# Substitutions in a minibinder against ribosomal RNA large subunit methyltransferase H

The target was ribosomal RNA large subunit methyltransferase H from Verrucomicrobiota.

Target sequence: MRWRIVAVGKPRLSYARDGIDEYLARLRNFGTIEVETVKASTQDKEGKALLEKSEGCFRLVMDERGKMFTSRAFSTELEKIELHPKKPCALIVGGADGLIPAVREKADLIWSLTTGTLQHELALVVALEQIYRACTIKAGLPYHRD

Starting binder sequence: GNALAAFEDMSLDELYKLLALLAKNNPESLKVFAKIFERNKDKGEEKELKKFFKEFLEFFFAHGRLREEDLEALLKQ

Folding the sequences together gives this model.
Amino acid sequence: MRWRIVAVGKPRLSYARDGIDEYLARLRNFGTIEVETVKASTQDKEGKALLEKSEGCFRLVMDERGKMFTSRAFSTELEKIELHPKKPCALIVGGADGLIPAVREKADLIWSLTTGTLQHELALVVALEQIYRACTIKAGLPYHRD
Amino acid sequence: GNALAAFEDMSLDELYKLLALLAKNNPESLKVFAKIFERNKDKGEEKELKKFFKEFLEFFFAHGRLREEDLEALLKQ
């Protein structure tokens, strides 16, 4: 699968940068993954840039209003997305103030990690871990334990 | 649960020791996060790092990857 991470801002906290880099390195064993950074600004400017940088992609949007998955259900969902030939999957992560409605309206899938709130920098680390976990389930690797 | 509330009173060193013990007996992802914690515990981000690990552990409890019984057993050691 080809991934594009489209995220507002660069992580400011050292542990978030470390976690993102760790899981990006792991994910590169399963395919290509590119990072497109959107400058932090107003929600409207951020939203427009997120849509511009994800043009032509399957848009997987991180939002608390989205669908939650078990790890195996998410692996199955990613397999369905992989059936869309030649389209990268864009993981879209908003800034601290969230997303404008236009981004959610243009999403192909809206994904929620939990019923509670996570800091946006932690949310990206956890999202990348969950994507990695789904890849290991598909590959039959001994990372996920039911 | 009540075991997660104990994180509010723990120092960074105590949280690291707890995470290292959990990683010894738990899924590979917990070992990865323990390494992230160790590399970052002394960088002057104590409040943010505590919040990060609390939210991380709560996420893992919610998804059945960390049981409160395991945490309680480790806290008694």

All structures were computer models, and their effects on binding were predicted rather than measured.

## Trial 1: F52H and A62E

F52H and A62E, both in binder helix 4, were together expected to help greatly. F52 had rested against target Y15 and L122, whereas histidine hydrogen-bonded to Y15 and touched target Q119. A62 had made no stable contact, but glutamate reached target T114 and T115, whose hydroxyls suit a carboxylate, and hydrogen-bonded to them and the T115 backbone. This variant became the parent, the best design so far and the basis for further substitutions.

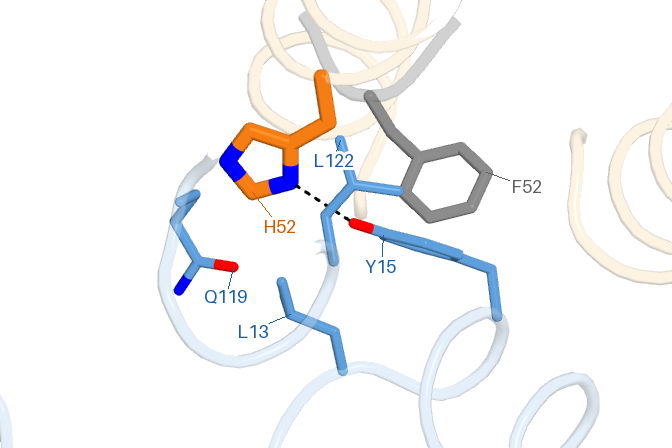
F52H, with the old side chain in gray, the new one in orange, and target L13, Y15, Q119 and L122 in blue. Here and below, any dashes link polar atoms that lie close in one sampled model; the discussion ignores those that don't recur across predictions.

## Trial 2: E28R and H52Q

The pair E28R and H52Q was expected to hurt severely. In the parent, helix 3 residue E28 lay against target Y143, and H52 hydrogen-bonded to target Y15. The variant could not be placed reliably on the target, leaving the cause unresolved, and the parent was kept.

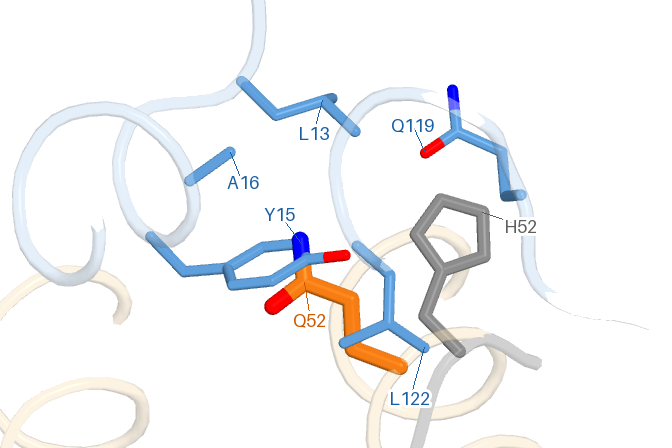
H52Q overlaid on the parent's pose, near target Y15, Q119 and L122.

## Trial 3: G1S and R65Q

G1S with R65Q was expected to help, and both were carried forward. Binder position 1 made no lasting contact in either form. Loop residue R65 had hydrogen-bonded to target S71 and Q130 and formed a salt bridge with E129, but sat near the target's positive R133. Glutamine instead hydrogen-bonded to R133 and the target R145 backbone. Relief of charge repulsion plausibly outweighed the lost bonds.

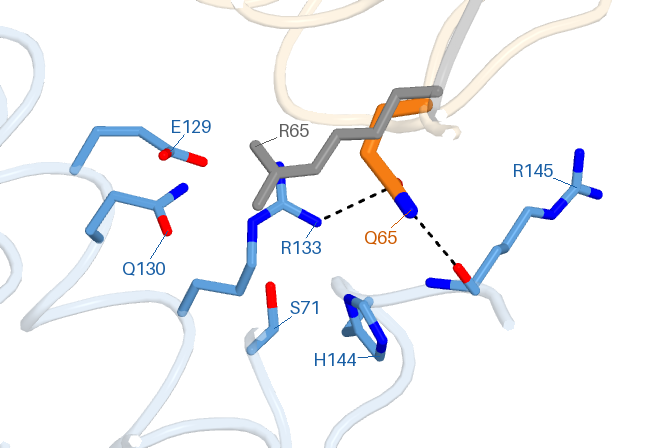
R65Q beside target S71, E129, Q130, R133 and R145.

## Trial 4: V32L and E45A

Combining V32L and E45A was expected to hurt greatly, so neither was retained. In helix 3, leucine kept valine's contact with target Y23 but exchanged E22 for R26. Binder loop residue E45 had touched target L13 and hydrogen-bonded to the side chain and backbone of S14. Alanine, short and nonpolar, lost all of this, which may account for much of the decline.

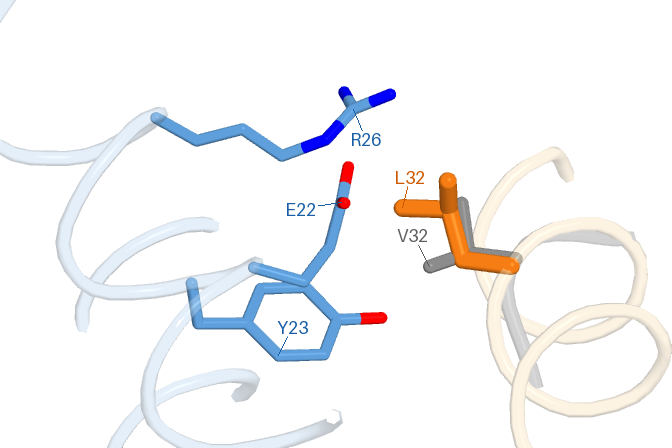
V32L with target E22, Y23 and R26.

## Trial 5: S29H and N40F

S29H and N40F, both in helix 3, were expected to hurt badly and were discarded. S29 had hydrogen-bonded to target R133, and N40 to target S14, D18 and the Y15 backbone. No dependable binding arrangement emerged. Bulky rings may fit poorly at these polar sites, and phenylalanine cannot replace an amide's hydrogen bonds.

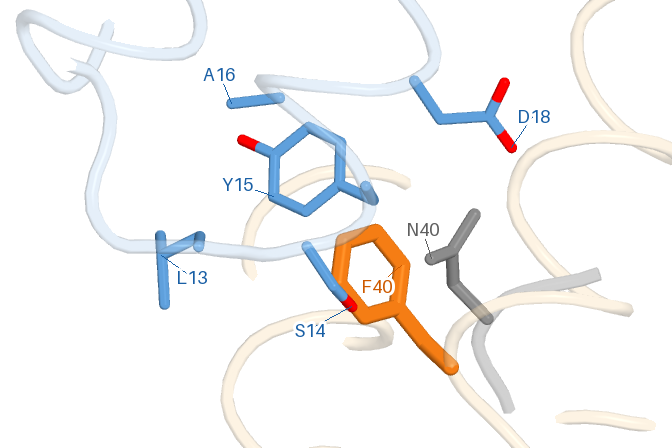
N40F superimposed on the parent's pose, near target S14, Y15 and D18.

## Trial 6: E45D and F60Y

Together, E45D and F60Y were expected to hurt greatly, and the parent stood. F60 in helix 4 had only grazed target E129 and R133, while E45 bonded to target S14. Aspartate keeps the charge with one less carbon and might fall short of S14, although the variant's placement was too uncertain to confirm this.

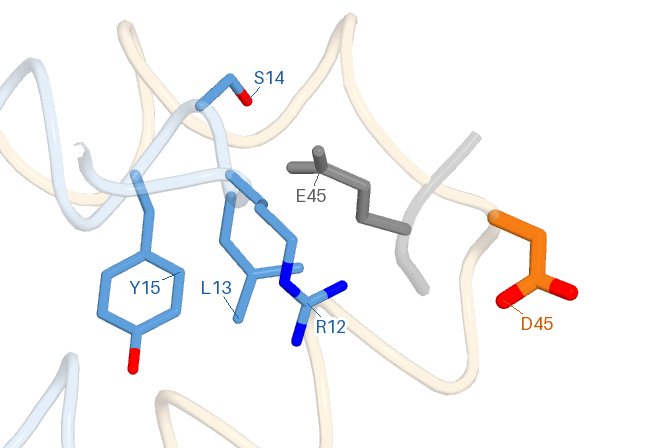
E45D laid onto the parent's pose, beside target L13, S14 and Y15.

## Trial 7: V32Q and R39N

The helix 3 substitutions V32Q and R39N were expected to hurt severely and were dropped. V32 had offered a small nonpolar surface to target E22 and Y23, and R39 had formed salt bridges with target D18 and E22. Both became neutral amides, but without a reliable model of the complex their new contacts were unknown.

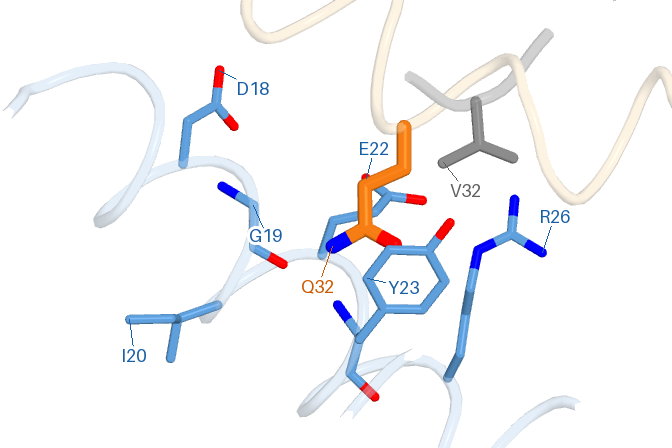
V32Q overlaid on the parent's pose, among target G19, E22, Y23 and R26.

## Trial 8: E55M and E62D

E55M plus E62D was expected to hurt, leaving the parent in place. In helix 4, E55 had touched target T117 and L118 and hydrogen-bonded to the Q119 backbone; methionine offered only packing, against target L118 and L122. D62 lost the bonds to target T114 and T115, presumably for lack of reach. Either loss could have contributed.

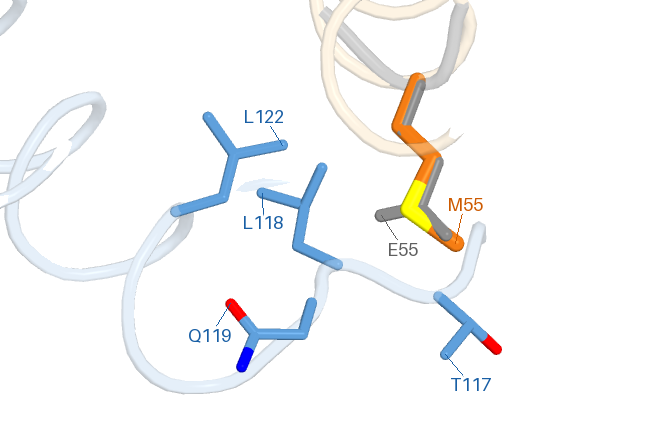
E55M next to target T117, L118, Q119 and L122.

## Trial 9: R39K and H52A

R39K and H52A were expected to make little difference and were not adopted. Lysine kept the salt bridge to target D18 but not E22. Alanine still touched target Y15 without hydrogen-bonding to it, and the binder's E48 backbone gained a bond to target Q119. The histidine's hydrogen bond therefore appeared dispensable in this setting.

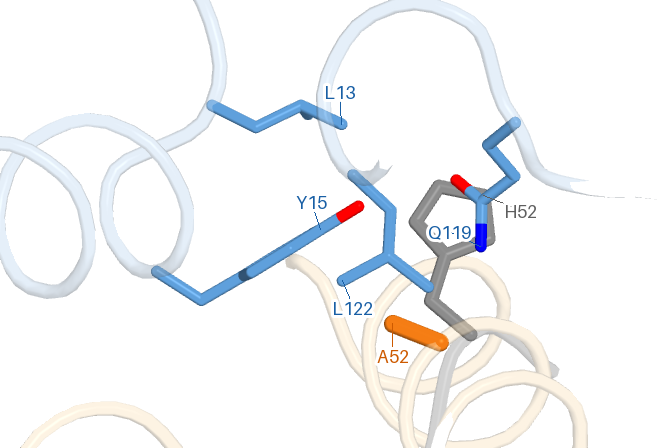
H52A with target L13, Y15, Q119 and L122.

## Trial 10: E28P and F56I

Introducing E28P and F56I was expected to help, and the variant became the parent. Proline gave up the contact with target Y143 and only brushed R145, while isoleucine in helix 4 left target L122 and scarcely reached L118 and V126. Elsewhere, binder F33, F37 and E45 gained contacts with target V126, L122 and Y15, respectively, though others were lost. The benefit may have come indirectly, through repacking.

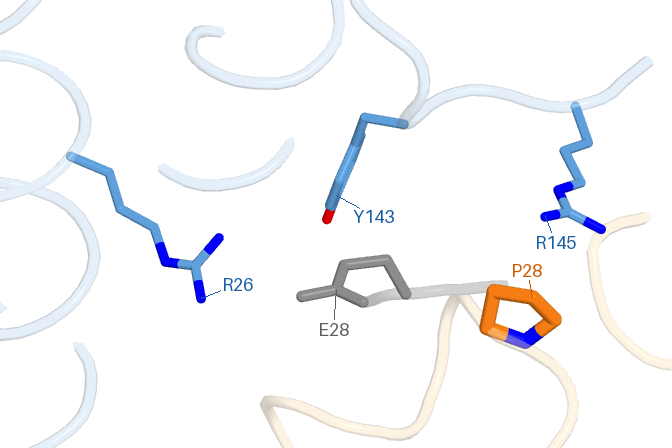
E28P near target R26, Y143 and R145.

## Trial 11: F33W and E62K

F33W with E62K was expected to hurt greatly and was set aside. F33 in helix 3 had nestled among target Y23, V125, V126 and E129; the larger tryptophan retained only Y23 and V125. Lysine, whose charged amine cannot accept hydrogen bonds, lost the network with target T114 and T115. Both changes thinned the interface, and their effects could not be separated.

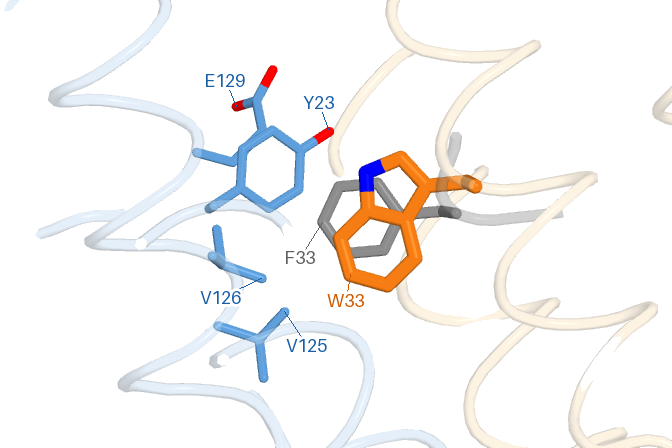
F33W among target Y23, V125, V126 and E129.

## Trial 12: I56D and Q65N

The substitutions I56D and Q65N were expected to hurt badly, and the parent was retained. Modelling gave no trustworthy placement. Aspartate may have been costly near the nonpolar target residues L118 and V126, and asparagine may have been too short for glutamine's bonds to target R133 and the R145 backbone.

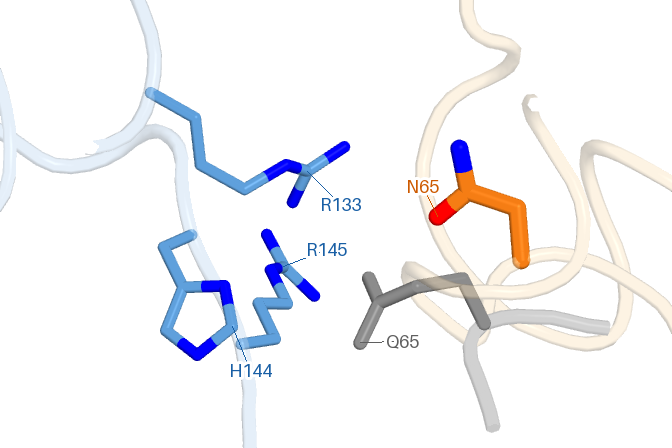
Q65N superimposed on the parent's pose, beside target R133, H144 and R145.

## Trial 13: N26A and E45Q

The loop substitutions N26A and E45Q were expected to help, and both entered the parent. Binder position 26 had no persistent contact before or after. Glutamine preserved the hydrogen bonds to target S14, suggesting that length and polarity mattered more than charge. Binder R39 lost its salt bridges to target D18 and E22, and the contacts did not explain the improvement.

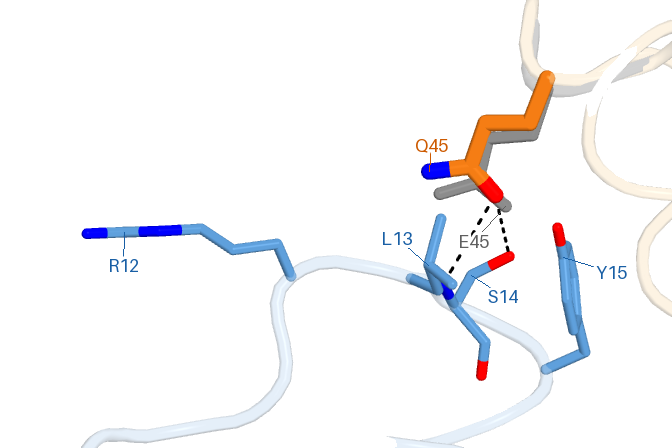
E45Q alongside target R12, L13, S14 and Y15.

## Trial 14: E55Q and F60K

E55Q and F60K were expected neither to help nor to hurt, so the parent stayed. Glutamine reproduced glutamate's contacts with target T117, L118 and the Q119 backbone, implying that this site did not require a charge. Lysine brought a positive charge near target R133, where F60 had made no stable contact, without an evident net penalty.

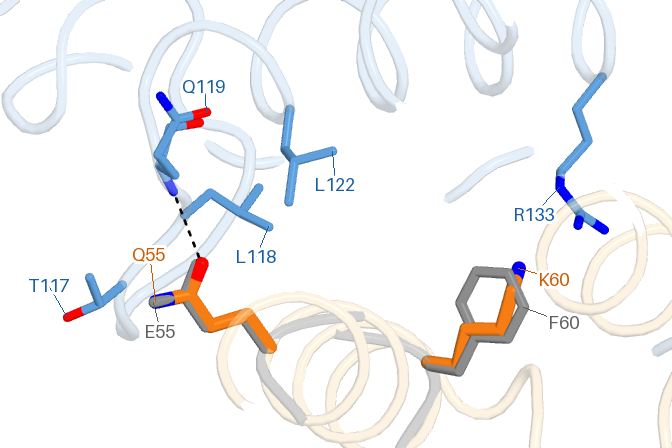
E55Q and F60K with target T117, L118, Q119 and R133.

## Trial 15: F33Y and F59I

Little change was expected from F33Y and F59I, and neither was kept. Tyrosine held on to target V126 and E129 but lost Y23 and V125. In helix 4, isoleucine retained target V126 while trading L113 and Q130 for T114 and L118. This patch apparently accepted more than one hydrophobic shape.

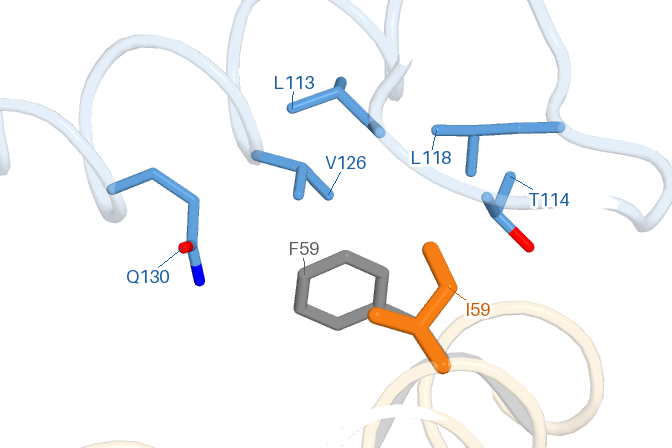
F59I among target L113, T114, L118, V126 and Q130.

## Trial 16: F33L and E48P

F33L paired with E48P was expected to be roughly neutral, and the parent remained. Of phenylalanine's target partners, leucine kept only Y23. Proline in helix 4 replaced a backbone hydrogen bond to target Y15 with packing against target L13. Binder R39 regained its salt bridges to target D18 and E22, possibly offsetting the losses.

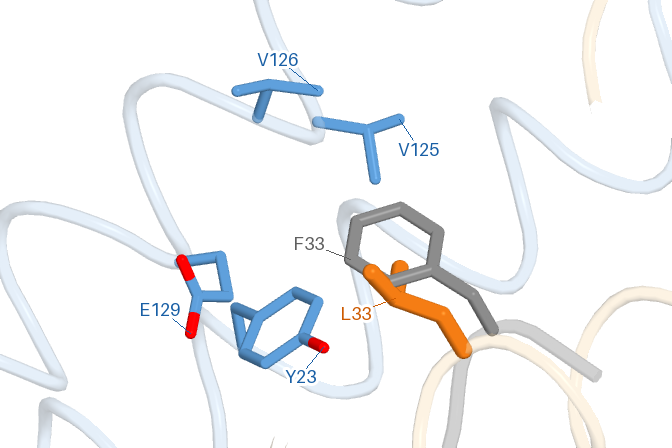
F33L with target Y23, V125, V126 and E129.

## Trial 17: P28N and Q45I

P28N and Q45I were expected to hurt severely and were rejected. In this parent, P28 lay against target Y143 and Q45 hydrogen-bonded to target S14. Isoleucine's side chain cannot form such bonds, a plausible cause, but the variant could not be positioned with confidence and P28N may also have contributed.

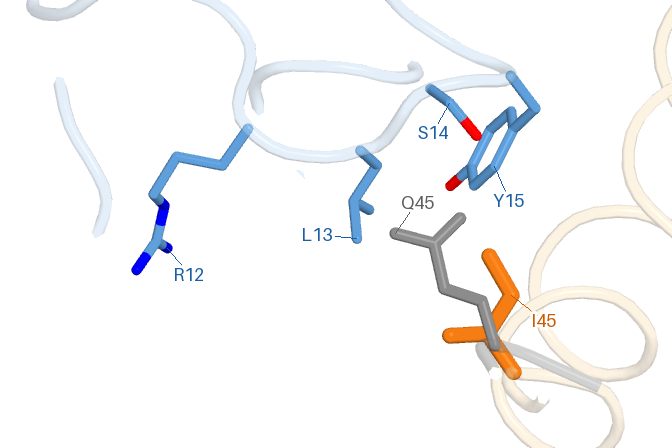
Q45I laid onto the parent's pose, near target L13, S14 and Y15.

## Trial 18: V32F and F33Y

The adjacent substitutions V32F and F33Y were expected to hurt and were not carried forward. F32 extended beyond target Y23 to G19 and E22, which binder I36 stopped touching, and Y33 retained only target V125. Because F33Y had been tolerated alongside F59I, crowding by the neighbouring ring was a possible explanation.

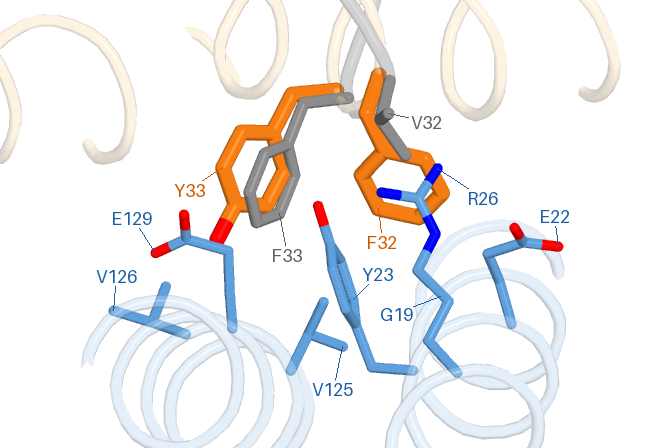
V32F and F33Y beside target G19, E22, Y23 and V125.

## Trial 19: V32I and Q45D

V32I with Q45D was expected to hurt, and the parent was unchanged. Isoleucine added target E22 and R26 to valine's contact with Y23. Aspartate, however, lost the hold on target L13, S14 and Y15, and the backbone bonds from binder E48 and L49 to Y15 disappeared. This again suggested that binder position 45 needed a longer polar side chain.

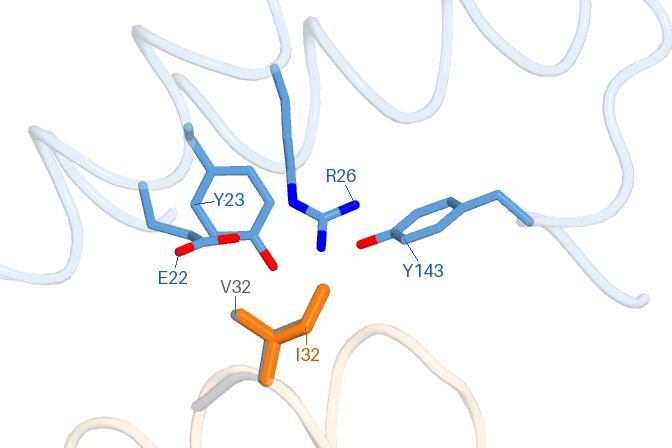
V32I near target E22, Y23, R26 and Y143.

## Final design and target preferences

The best design came from trial 13 and carried G1S, N26A, E28P, E45Q, F52H, F56I, A62E and R65Q. Together these were expected to help greatly relative to the start, and the interface was modelled with confidence.

Final binder sequence: SNALAAFEDMSLDELYKLLALLAKNAPPSLKVFAKIFERNKDKGQEKELKKHFKEILEFFFEHGQLREEDLEALLKQ

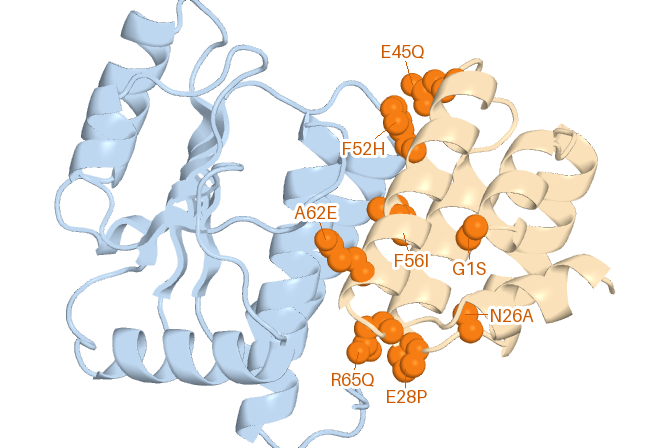
The final complex, with the target in pale blue, the binder in pale orange and side chains differing from the start as orange spheres.

Because substitutions were made in pairs, preferences at single positions remained inferences. The predictions favored a hydrophobic center, with binder V32, F33, I36, F37, L49 and F59 covering target Y15, Y23, L113, L122, V125 and V126. Around it, they favored polar side chains long enough to reach their partners: glutamine or glutamate at binder position 45 for target S14, glutamate at 62 for target T114 and T115, and glutamine at 65 for target R133 and R145. The best design also kept the small hydrogen-bonding residues S29 and N40, facing target R133 and S14, respectively.

There was latitude at binder positions 33 (leucine, or tyrosine in one pairing), 39 (lysine), 52 (alanine), 55 (glutamine) and 59 (isoleucine). The predictions disfavored variants that shortened binder residues 45, 62 or 65, made 45 or 55 nonpolar, reversed the charge at 62, put aspartate at 56 or tryptophan at 33, or added bulk at 29, 32 or 40.